# Mutational analysis of an antibody Fv against a cyanobacterial HMA domain

The starting design was an antibody Fv that sat across the helical face of an HMA domain-containing protein from Cyanophyceae, with its heavy chain on the helices and its light chain reaching the adjoining loops. All structures and binding outcomes described here were computed, and none was measured.

Target: MTLKLSVPSIGCASCIETITKAIQSVDTSAIVTGDPASKSLDIDSQLSEVKIRELIAIAGHKAA

Starting design: VH: EVQLVQSGAEVKKPGASVKVSCKASGYTFTGSVIHWVRQAPGQGLEWIGYIFPGIGMTTYRRKFQGRVTMTADTSTSTVYMELSSLRSEDTAVYYCARQDFLDGIIVGFEYWGQGTLVTVSS VL: DVQVTQSPSSLSASVGDRVTITCRSSQSIDDEYVVNSLSWYLHKPGKAPQLLIYEASNRASGVPDRFSGSGSGTDFTLTISSLQPEDFATYYCQQWRGRTSTFGQGTKVEIK

A model of the two together, with the target as the first chain:
Amino acid sequence: MTLKLSVPSIGCASCIETITKAIQSVDTSAIVTGDPASKSLDIDSQLSEVKIRELIAIAGHKAA
Amino acid sequence: EVQLVQSGAEVKKPGASVKVSCKASGYTFTGSVIHWVRQAPGQGLEWIGYIFPGIGMTTYRRKFQGRVTMTADTSTSTVYMELSSLRSEDTAVYYCARQDFLDGIIVGFEYWGQGTLVTVSS
Amino acid sequence: DVQVTQSPSSLSASVGDRVTITCRSSQSIDDEYVVNSLSWYLHKPGKAPQLLIYEASNRASGVPDRFSGSGSGTDFTLTISSLQPEDFATYYCQQWRGRTSTFGQGTKVEIK
Repeated sequence: MTLKLSVPSIGCASCIETITKAIQSVDTSAIVTGDPASKSLDIDSQLSEVKIRELIAIAGHKAA
Repeated sequence: EVQLVQSGAEVKKPGASVKVSCKASGYTFTGSVIHWVRQAPGQGLEWIGYIFPGIGMTTYRRKFQGRVTMTADTSTSTVYMELSSLRSEDTAVYYCARQDFLDGIIVGFEYWGQGTLVTVSS
Repeated sequence: DVQVTQSPSSLSASVGDRVTITCRSSQSIDDEYVVNSLSWYLHKPGKAPQLLIYEASNRASGVPDRFSGSGSGTDFTLTISSLQPEDFATYYCQQWRGRTSTFGQGTKVEIK
């Protein structure tokens, strides 16, 4: 499924890379596209929205 | 059923290192974070850091930076915490604990290992 | 980085008493941009800590309803409405912020 999430704390590419790696460690086929300017992520994954929000939290960020 | 089983007690001399293991079962090992917490005699709980085994990502409390190393072996579902340059102040019970969530909300540490006593004596 | 201070350090109370323990954090839990959470634990000698309260006010599974948490921002309270003999323990608050966590120094509750 595809999710669009607001993540106000992402400020740079390395934040997005950490989040991407966390998600891909559970779903290796996941595609994460981030925009630091708009503070948003587009996530295509087999994981539930709940699990994706948990993985973002593990990476130290909060999805709105 | 989630279980965290730690290695046995250790007696070490000052300046040595100790490596404590925490074997996890009953959940997806690579999808959750394991924290380490210690309690010295007569003292409170002290957070040391965590590891996310899925990518080997670690964060350490600043006090332990440079002396602590956490690793994970996904083939055995085991995390390790190594503390080097031991001092008498490092005498403590060391716990591993799993970070828990409920519907995306942080629940804290509901599952703990049994604790490992590390004694540093001259 | 984050400092968490509990009050009091210890107390003595009788069975049936209302007990209140406070926790103050150097940084507000109300930060919209960073993961932030406040939890309470019970710890008895020889046992692993037991989670009581998460997200400042939610009881963990199996925790009796005499335990309640409240507060926001930097000031938080754990209340035991009617102290029972099994509540003799040390209590800790814990703030999680971003990728790091800090425990308060603990409050020892002794039953007279």

Residues were numbered sequentially along each chain. Heavy-chain Val33, Phe52, Met57 and Phe101 clustered around target Ile58, whose backbone formed a hydrogen bond with heavy-chain Tyr50. Heavy-chain Ile55 lay against target Lys21, and the backbones of heavy-chain Gly31 and Gly104 hydrogen-bonded to target Lys51 and Glu54, respectively. Light-chain Tyr33 met target Pro8 and Ser9, while light-chain Val35 and Arg99 together covered target Ala57 and Ala59 through Lys62.

Each mutant was built on and compared with the template, the best design at that point.

## Mutant 1: CDR-H3 and CDR-L1

Heavy-chain p.Asp103Tyr with light-chain p.Val34Asp left predicted affinity essentially unaltered, and the template was kept. Heavy-chain residue 103 only grazed target Val50 and Glu54 in either form. Light-chain Asp34 brushed target Lys62, as the valine had, and also Gly60, but formed no salt bridge. Both positions seemed too peripheral for their charge to matter much.

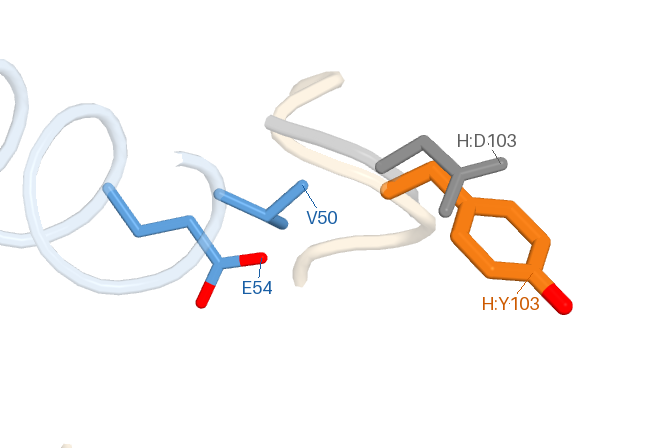
Heavy-chain p.Asp103Tyr is shown with the old side chain in gray, the new one in orange, and target Val50 and Glu54 in blue. These views use one predicted model apiece and draw its polar contacts as dashes; the text counts only contacts that most of the models share.

## Mutant 2: CDR-H2 and CDR-H3

With heavy-chain p.Phe52Met/p.Phe101Tyr in place, the binder was predicted to underperform the template and was set aside. Met52 retained the contacts with target Ala22 and Ile58, whereas Tyr101 kept target Glu54 and Ile58 but lost Ala57. Heavy-chain Met57 also came away from target Ile58. A flexible methionine or an added hydroxyl may have loosened this hydrophobic cluster.

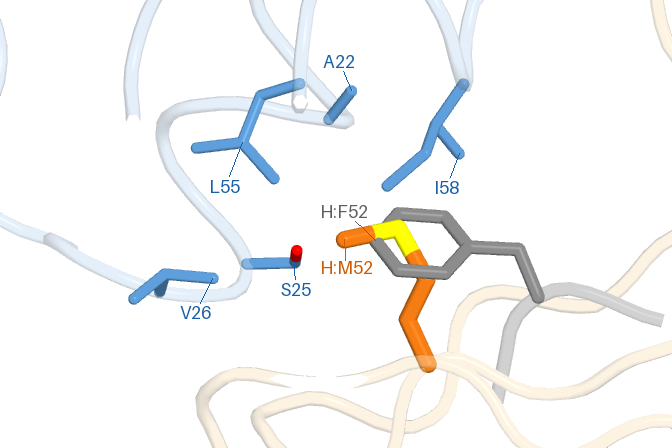
Heavy-chain p.Phe52Met is shown with target Ala22, Ser25, Val26, Leu55 and Ile58.

## Mutant 3: CDR-H2 and CDR-H3

When heavy-chain p.Phe52Arg/p.Gly104Lys was made, predicted binding was far poorer, and the pair was rejected. In the template, Phe52 rested on target Ala22 and Ile58, and the Gly104 backbone bonded to target Glu54. The mutant could not be placed reliably, so its contacts were unknown. Charge in a nonpolar site and crowding at the former glycine were both plausible causes.

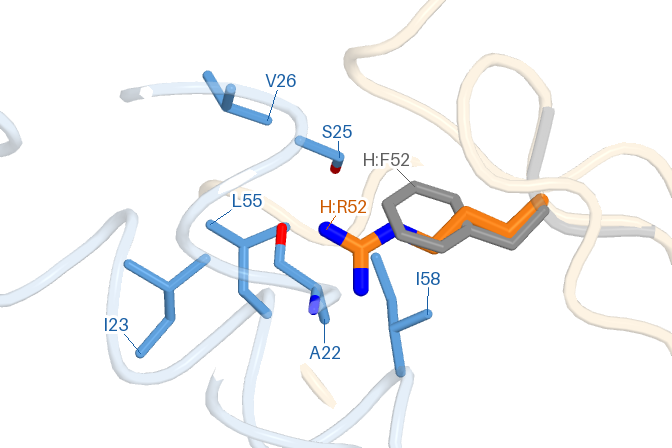
Heavy-chain p.Phe52Arg is laid onto the template's pose, near target Ala22, Leu55 and Ile58.

## Mutant 4: CDR-L1

The light-chain p.Tyr33Asp mutant had a predicted affinity similar to that of the template, which was retained. Aspartate still lay against target Pro8, although the backbone hydrogen bond to target Ser9 disappeared, as did the contact between heavy-chain Phe101 and target Ala57. Neither the aromatic ring nor that bond appeared essential.

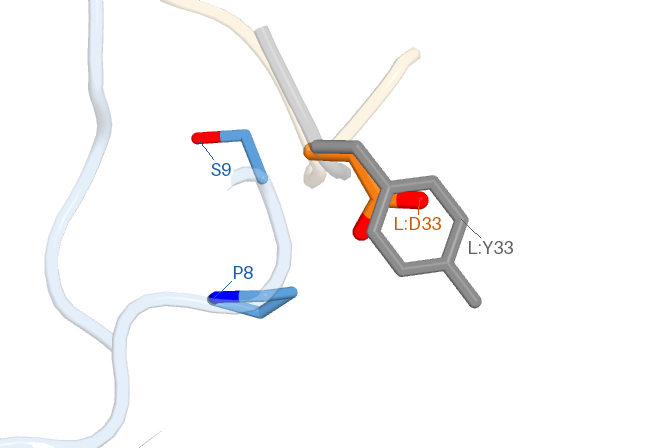
Light-chain p.Tyr33Asp is shown beside target Pro8 and Ser9.

## Mutant 5: CDR-H2 and CDR-L1

Once heavy-chain p.Tyr50Phe/p.Phe52Arg/p.Ile55Gln and light-chain p.Val34Trp were made, the modelled interaction was severely undermined, and the set was discarded. No dependable arrangement of the complex emerged. The mutations removed the hydroxyl that bonded to target Ile58, put polar groups where nonpolar ones had met target Lys21, Ala22 and Ile58, and added bulk near target Lys62. Heavy-chain Arg52, shared with mutant 3, was a suspect but was not tested alone.

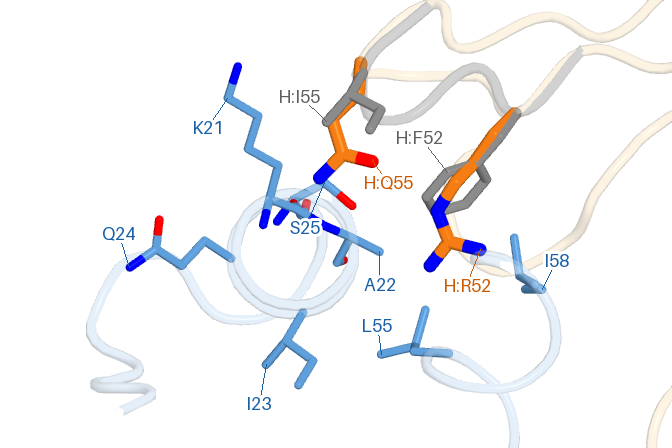
Heavy-chain p.Phe52Arg/p.Ile55Gln is laid onto the template's pose, near target Lys21, Ala22, Ser25 and Ile58.

## Mutant 6: CDR-H1 and CDR-H2

With heavy-chain p.Val33Ala/p.Gly54Ser, predicted affinity climbed, and this mutant became the template. Ser54 formed a hydrogen bond with target Ser25, which the glycine had scarcely reached, while Ala33 gave up most of the valine's contact with target Ile58. Fuller engagement of target Ser25 was a plausible source of the gain, although the mutations were not separated.

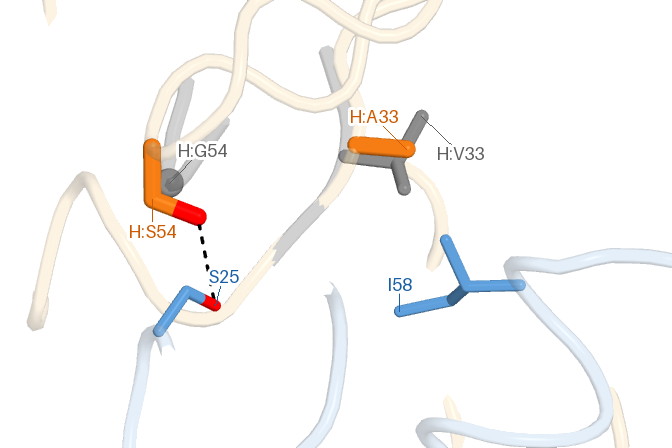
Heavy-chain p.Val33Ala/p.Gly54Ser is shown with target Ser25 and Ile58.

## Mutant 7: CDR-H1

The heavy-chain p.Thr30Arg/p.Gly31Glu change increased predicted affinity and was carried forward. Where Gly31 had offered target Lys51 a backbone hydrogen bond, Glu31 formed a salt bridge and also leaned against target Val26. Arg30 only skimmed target Ser25 and Val26, much as threonine had skimmed Val26. The charge pairing probably helped, but its share was not isolated.

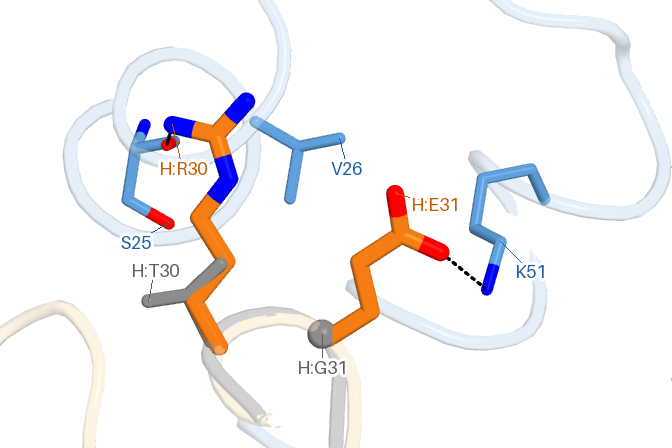
Heavy-chain p.Thr30Arg/p.Gly31Glu is shown with target Ser25, Val26 and Lys51.

## Mutant 8: CDR-L3

With light-chain p.Arg99Met in place, the binder was predicted to match the template and was not adopted. Arginine had covered target Ala59 and Gly60, whereas methionine met target Ala57 and Ile58. Light-chain Val35 lost target Ala57 and His61, while heavy-chain Glu31 gained packing against target Lys51. The exchanges apparently balanced, suggesting that a positive charge was dispensable here.

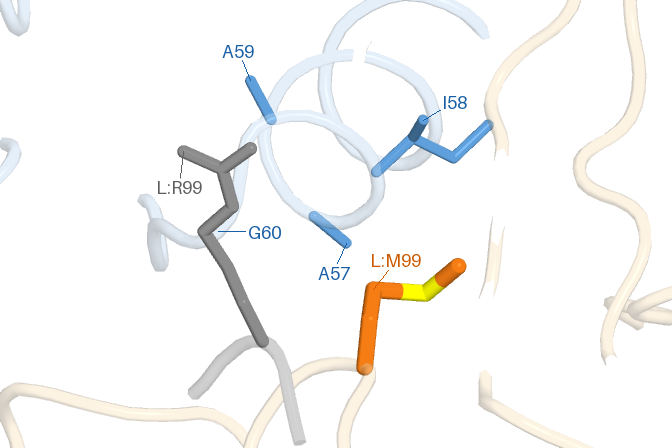
Light-chain p.Arg99Met is shown with target Ala57, Ile58, Ala59 and Gly60.

## Mutant 9: CDR-H2

When heavy-chain p.Ser54Pro was made, binding was predicted to be better, and the mutant became the template. Proline replaced the hydrogen bond to target Ser25 with close packing against it, and light-chain Val35 gained contact with target Gly60. This single mutation indicated that the hydrogen bond was not required. The ring may have fitted the helix surface better or stiffened the binder's loop.

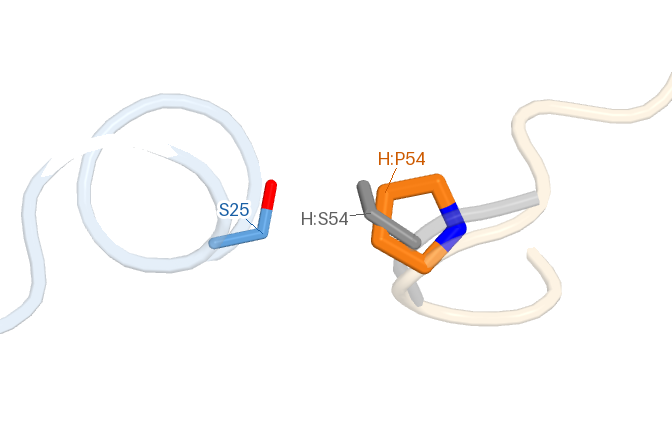
Heavy-chain p.Ser54Pro is shown beside target Ser25.

## Mutant 10: CDR-H1, CDR-H2 and CDR-L1

The mutant combining heavy-chain p.Glu31Asp/p.Tyr50Phe/p.Phe52Ile with light-chain p.Glu32Asp had far lower predicted affinity and was dropped. The shorter heavy-chain Asp31 still touched target Lys51 but lost the salt bridge and the contact with target Val26. Heavy-chain Phe50 met target Ile58 without a hydrogen bond, and Ile52 traded target Leu55 for Ser25. Light-chain residue 32 stayed marginal to target Lys62, so the heavy-chain losses were the likelier cause.

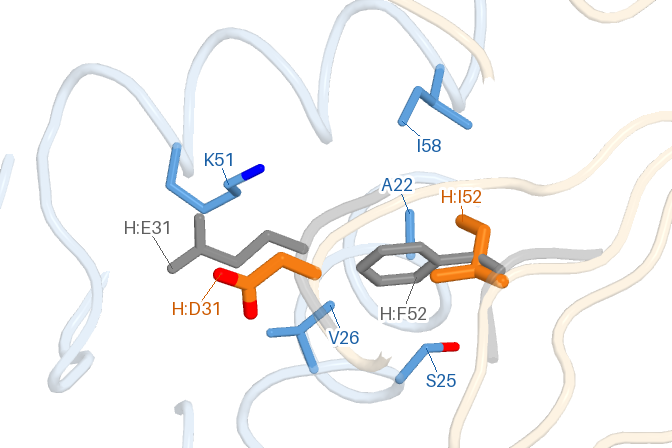
Heavy-chain p.Glu31Asp/p.Phe52Ile is shown with the template laid onto the new pose, near target Ala22, Ser25, Val26, Lys51 and Ile58.

## Mutant 11: CDR-H1, CDR-H3 and CDR-L1

Once heavy-chain p.Arg30Thr/p.Gln99Leu/p.Asp103Glu and light-chain p.Asn36Ser were made, the modelled interaction was preserved, and the template stood. Heavy-chain Arg30 had by then formed a hydrogen bond to the target Ser25 backbone, whereas threonine merely grazed target Val26, at no evident net cost. The other mutated positions had little or no target contact before or after.

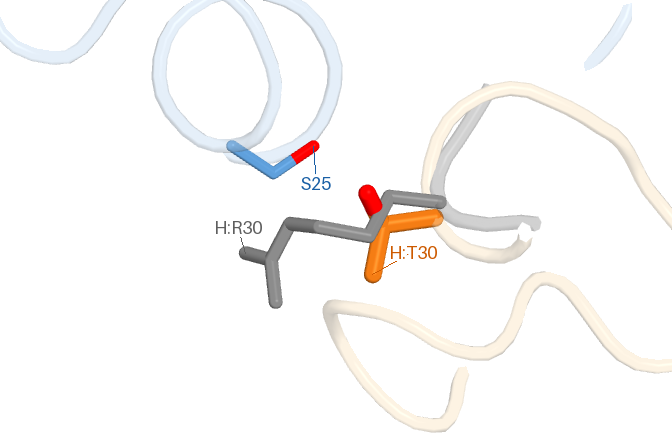
Heavy-chain p.Arg30Thr is shown beside target Ser25.

## Mutant 12: CDR-H1, CDR-H2 and CDR-L1

With heavy-chain p.Arg30Tyr/p.Pro54Ala/p.Ile55Leu and light-chain p.Tyr33Ala, predicted affinity fell, and the set was not kept. Heavy-chain Tyr30 exchanged the bond to target Ser25 for packing against Val26. Heavy-chain Ala54 still met target Ser25, and Leu55 kept target Lys21 but shifted from Ala22 to Ser25. Light-chain Ala33 retained target Pro8 and bonded through its backbone to Ser9. The contacts gave no clear explanation, though losing proline's rigidity may have contributed.

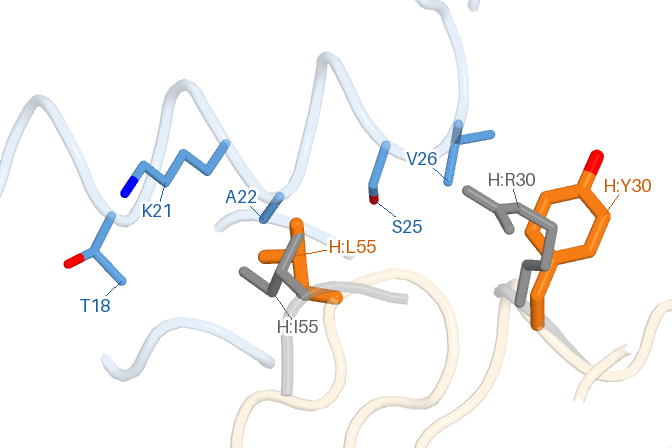
Heavy-chain p.Arg30Tyr/p.Ile55Leu is shown with target Thr18, Lys21, Ala22, Ser25 and Val26.

## Mutant 13: CDR-H2

The heavy-chain p.Tyr50Thr/p.Phe52Leu change greatly decreased predicted affinity and was rejected. Thr50 made no lasting contact, its hydroxyl presumably unable to reach the target Ile58 backbone as tyrosine's had. Leu52 kept target Ala22 and Ile58 but lost Leu55, and heavy-chain Ile55 parted from target Ala22. The smaller side chains apparently could not fill the space that the aromatic pair had occupied.

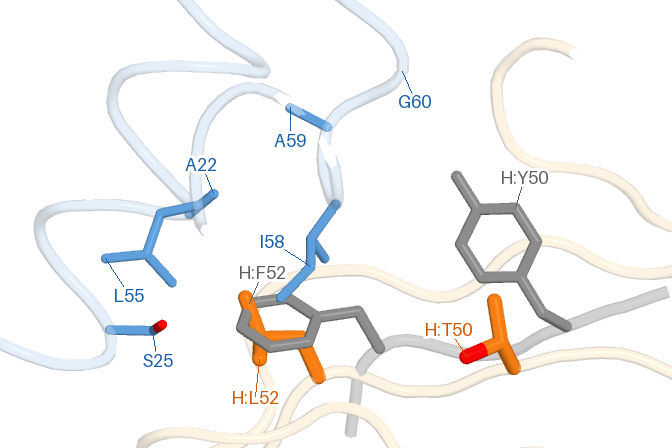
Heavy-chain p.Tyr50Thr/p.Phe52Leu is shown near target Ala22, Leu55 and Ile58.

## Mutant 14: CDR-H3 and CDR-L3

With heavy-chain p.Phe101Pro and light-chain p.Arg99Lys in place, the binder was predicted to fall far short of the template and was discarded. Phenylalanine had spanned target Glu54, Ala57 and Ile58, but proline hardly reached Glu54. Heavy-chain Gly104 also lost its backbone bond to that residue, suggesting a distorted loop. The lysine kept target Gly60 but not Ala59, and light-chain Val35 lost target Gly60 and His61, so either mutation could have contributed.

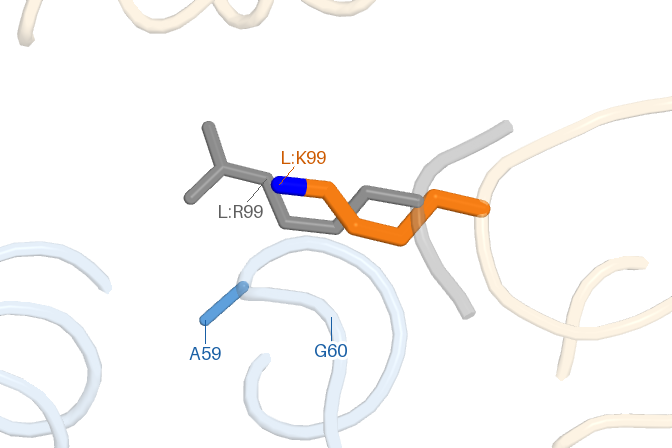
Light-chain p.Arg99Lys is shown with target Ala59 and Gly60.

## Mutant 15: CDR-H2

When heavy-chain p.Gly56Ser was made, predicted binding was comparable, and the template was unchanged. Neither residue made persistent contact with the target. The loop seemed to tolerate a small side chain here, even between two contacting residues.

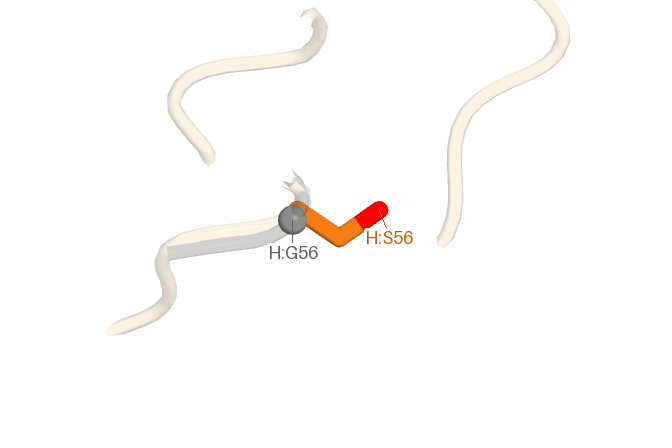
Heavy-chain p.Gly56Ser is shown, with no target residue near enough to be drawn.

## Mutant 16: CDR-L1

The light-chain p.Asp31Tyr/p.Val34Gln mutant had similar predicted affinity and was not carried forward. Both positions stayed in glancing contact with target Lys62, and Gln34 also brushed target Ser9 and Gly60. Light-chain Tyr33 left target Pro8, and heavy-chain Ile55 and Met57 left target Ala22 and Ala59, respectively, suggesting that these outer contacts contributed little.

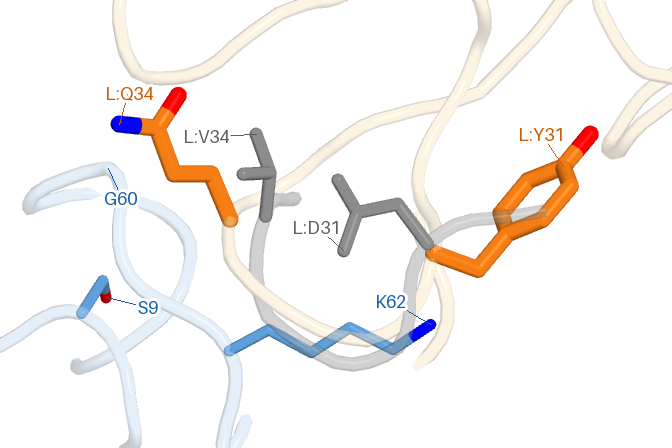
Light-chain p.Asp31Tyr/p.Val34Gln is shown with target Ser9, Gly60 and Lys62.

## Mutant 17: CDR-H3, CDR-L2 and CDR-L3

Once heavy-chain p.Gln99Leu/p.Asp103Gly and light-chain p.Ala56Val/p.Trp96Ile were made, the modelled interaction was strengthened, and this mutant became the template. Heavy-chain Leu99 just reached target Ile58, Gly103 grazed target Val50 and Glu54 as aspartate had, and neither light-chain position engaged the target. These contacts did not explain the gain. Removing a negative charge near target Glu54 or repacking the loops may have helped, but Leu99 had brought no net benefit within mutant 11.

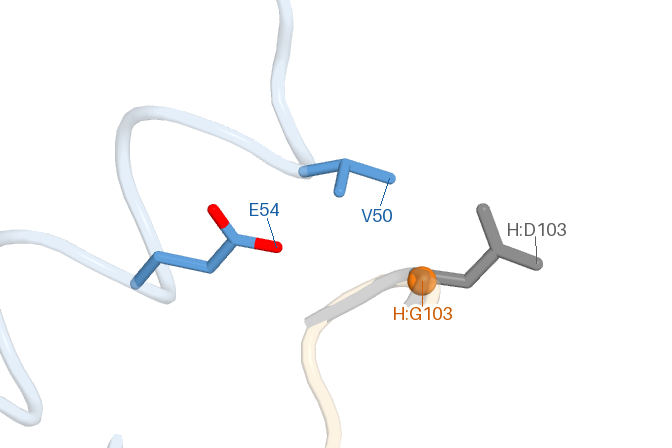
Heavy-chain p.Asp103Gly is shown with target Val50 and Glu54.

## Mutant 18: CDR-H3 and CDR-L3

With heavy-chain p.Leu99Gly and light-chain p.Arg99Lys, predicted affinity dropped steeply, and the pair was rejected. Glycine lost the leucine's faint contact with target Ile58 and may have left a cavity or a looser loop. As in mutant 14, the lysine kept target Gly60 but lost Ala59, and light-chain Val35 withdrew from target Gly60 and His61. This recurrence cast suspicion on the lysine without isolating it.

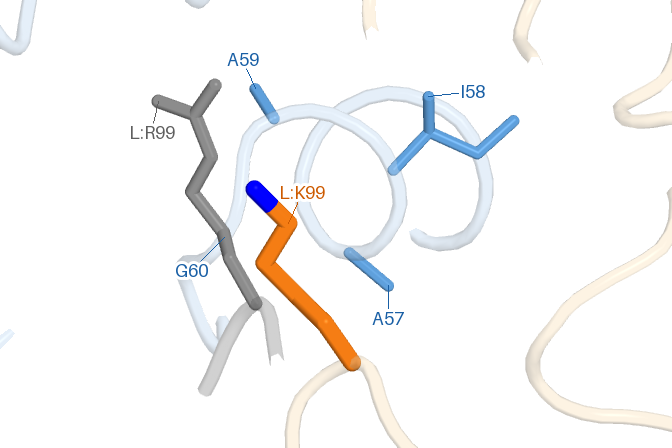
Light-chain p.Arg99Lys is shown with target Ala57, Ile58, Ala59 and Gly60.

## Final design and target preferences

Mutant 17 was the best design overall, with a confidently modelled interface and far better predicted binding than the start. It carried heavy-chain p.Thr30Arg/p.Gly31Glu/p.Val33Ala/p.Gly54Pro/p.Gln99Leu/p.Asp103Gly and light-chain p.Ala56Val/p.Trp96Ile.

Final design: VH: EVQLVQSGAEVKKPGASVKVSCKASGYTFRESAIHWVRQAPGQGLEWIGYIFPPIGMTTYRRKFQGRVTMTADTSTSTVYMELSSLRSEDTAVYYCARLDFLGGIIVGFEYWGQGTLVTVSS VL: DVQVTQSPSSLSASVGDRVTITCRSSQSIDDEYVVNSLSWYLHKPGKAPQLLIYEVSNRASGVPDRFSGSGSGTDFTLTISSLQPEDFATYYCQQIRGRTSTFGQGTKVEIK

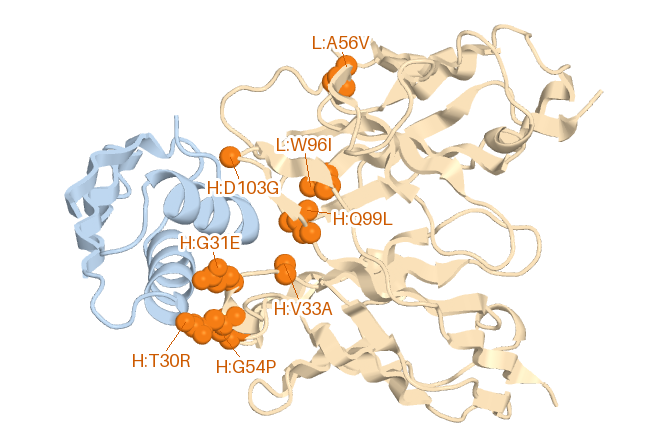
The final complex is shown with the target in pale blue, the binder in pale orange, and side chains that differ from the start as orange spheres.

The predictions favored an aromatic core around target Ile58, with heavy-chain Tyr50 bonding to its backbone and Phe52 and Phe101 packed against it. Around that core, they favored heavy-chain proline at 54 against target Ser25, glutamate at 31 long enough to pair with target Lys51, and retention of nonpolar Ile55 and Met57. Light-chain Val35 and Arg99 covered the region around target Gly60, with methionine an acceptable substitute for the arginine. Light-chain positions 31, 33 and 34 and heavy-chain positions 56 and 103 accepted substitutions.

On the evidence of combined mutations, the predictions disfavored charged or nonaromatic residues at heavy-chain 52, loss of the hydroxyl or reach of heavy-chain Tyr50, proline or tyrosine at heavy-chain 101, glycine at heavy-chain 99, and lysine at light-chain 99.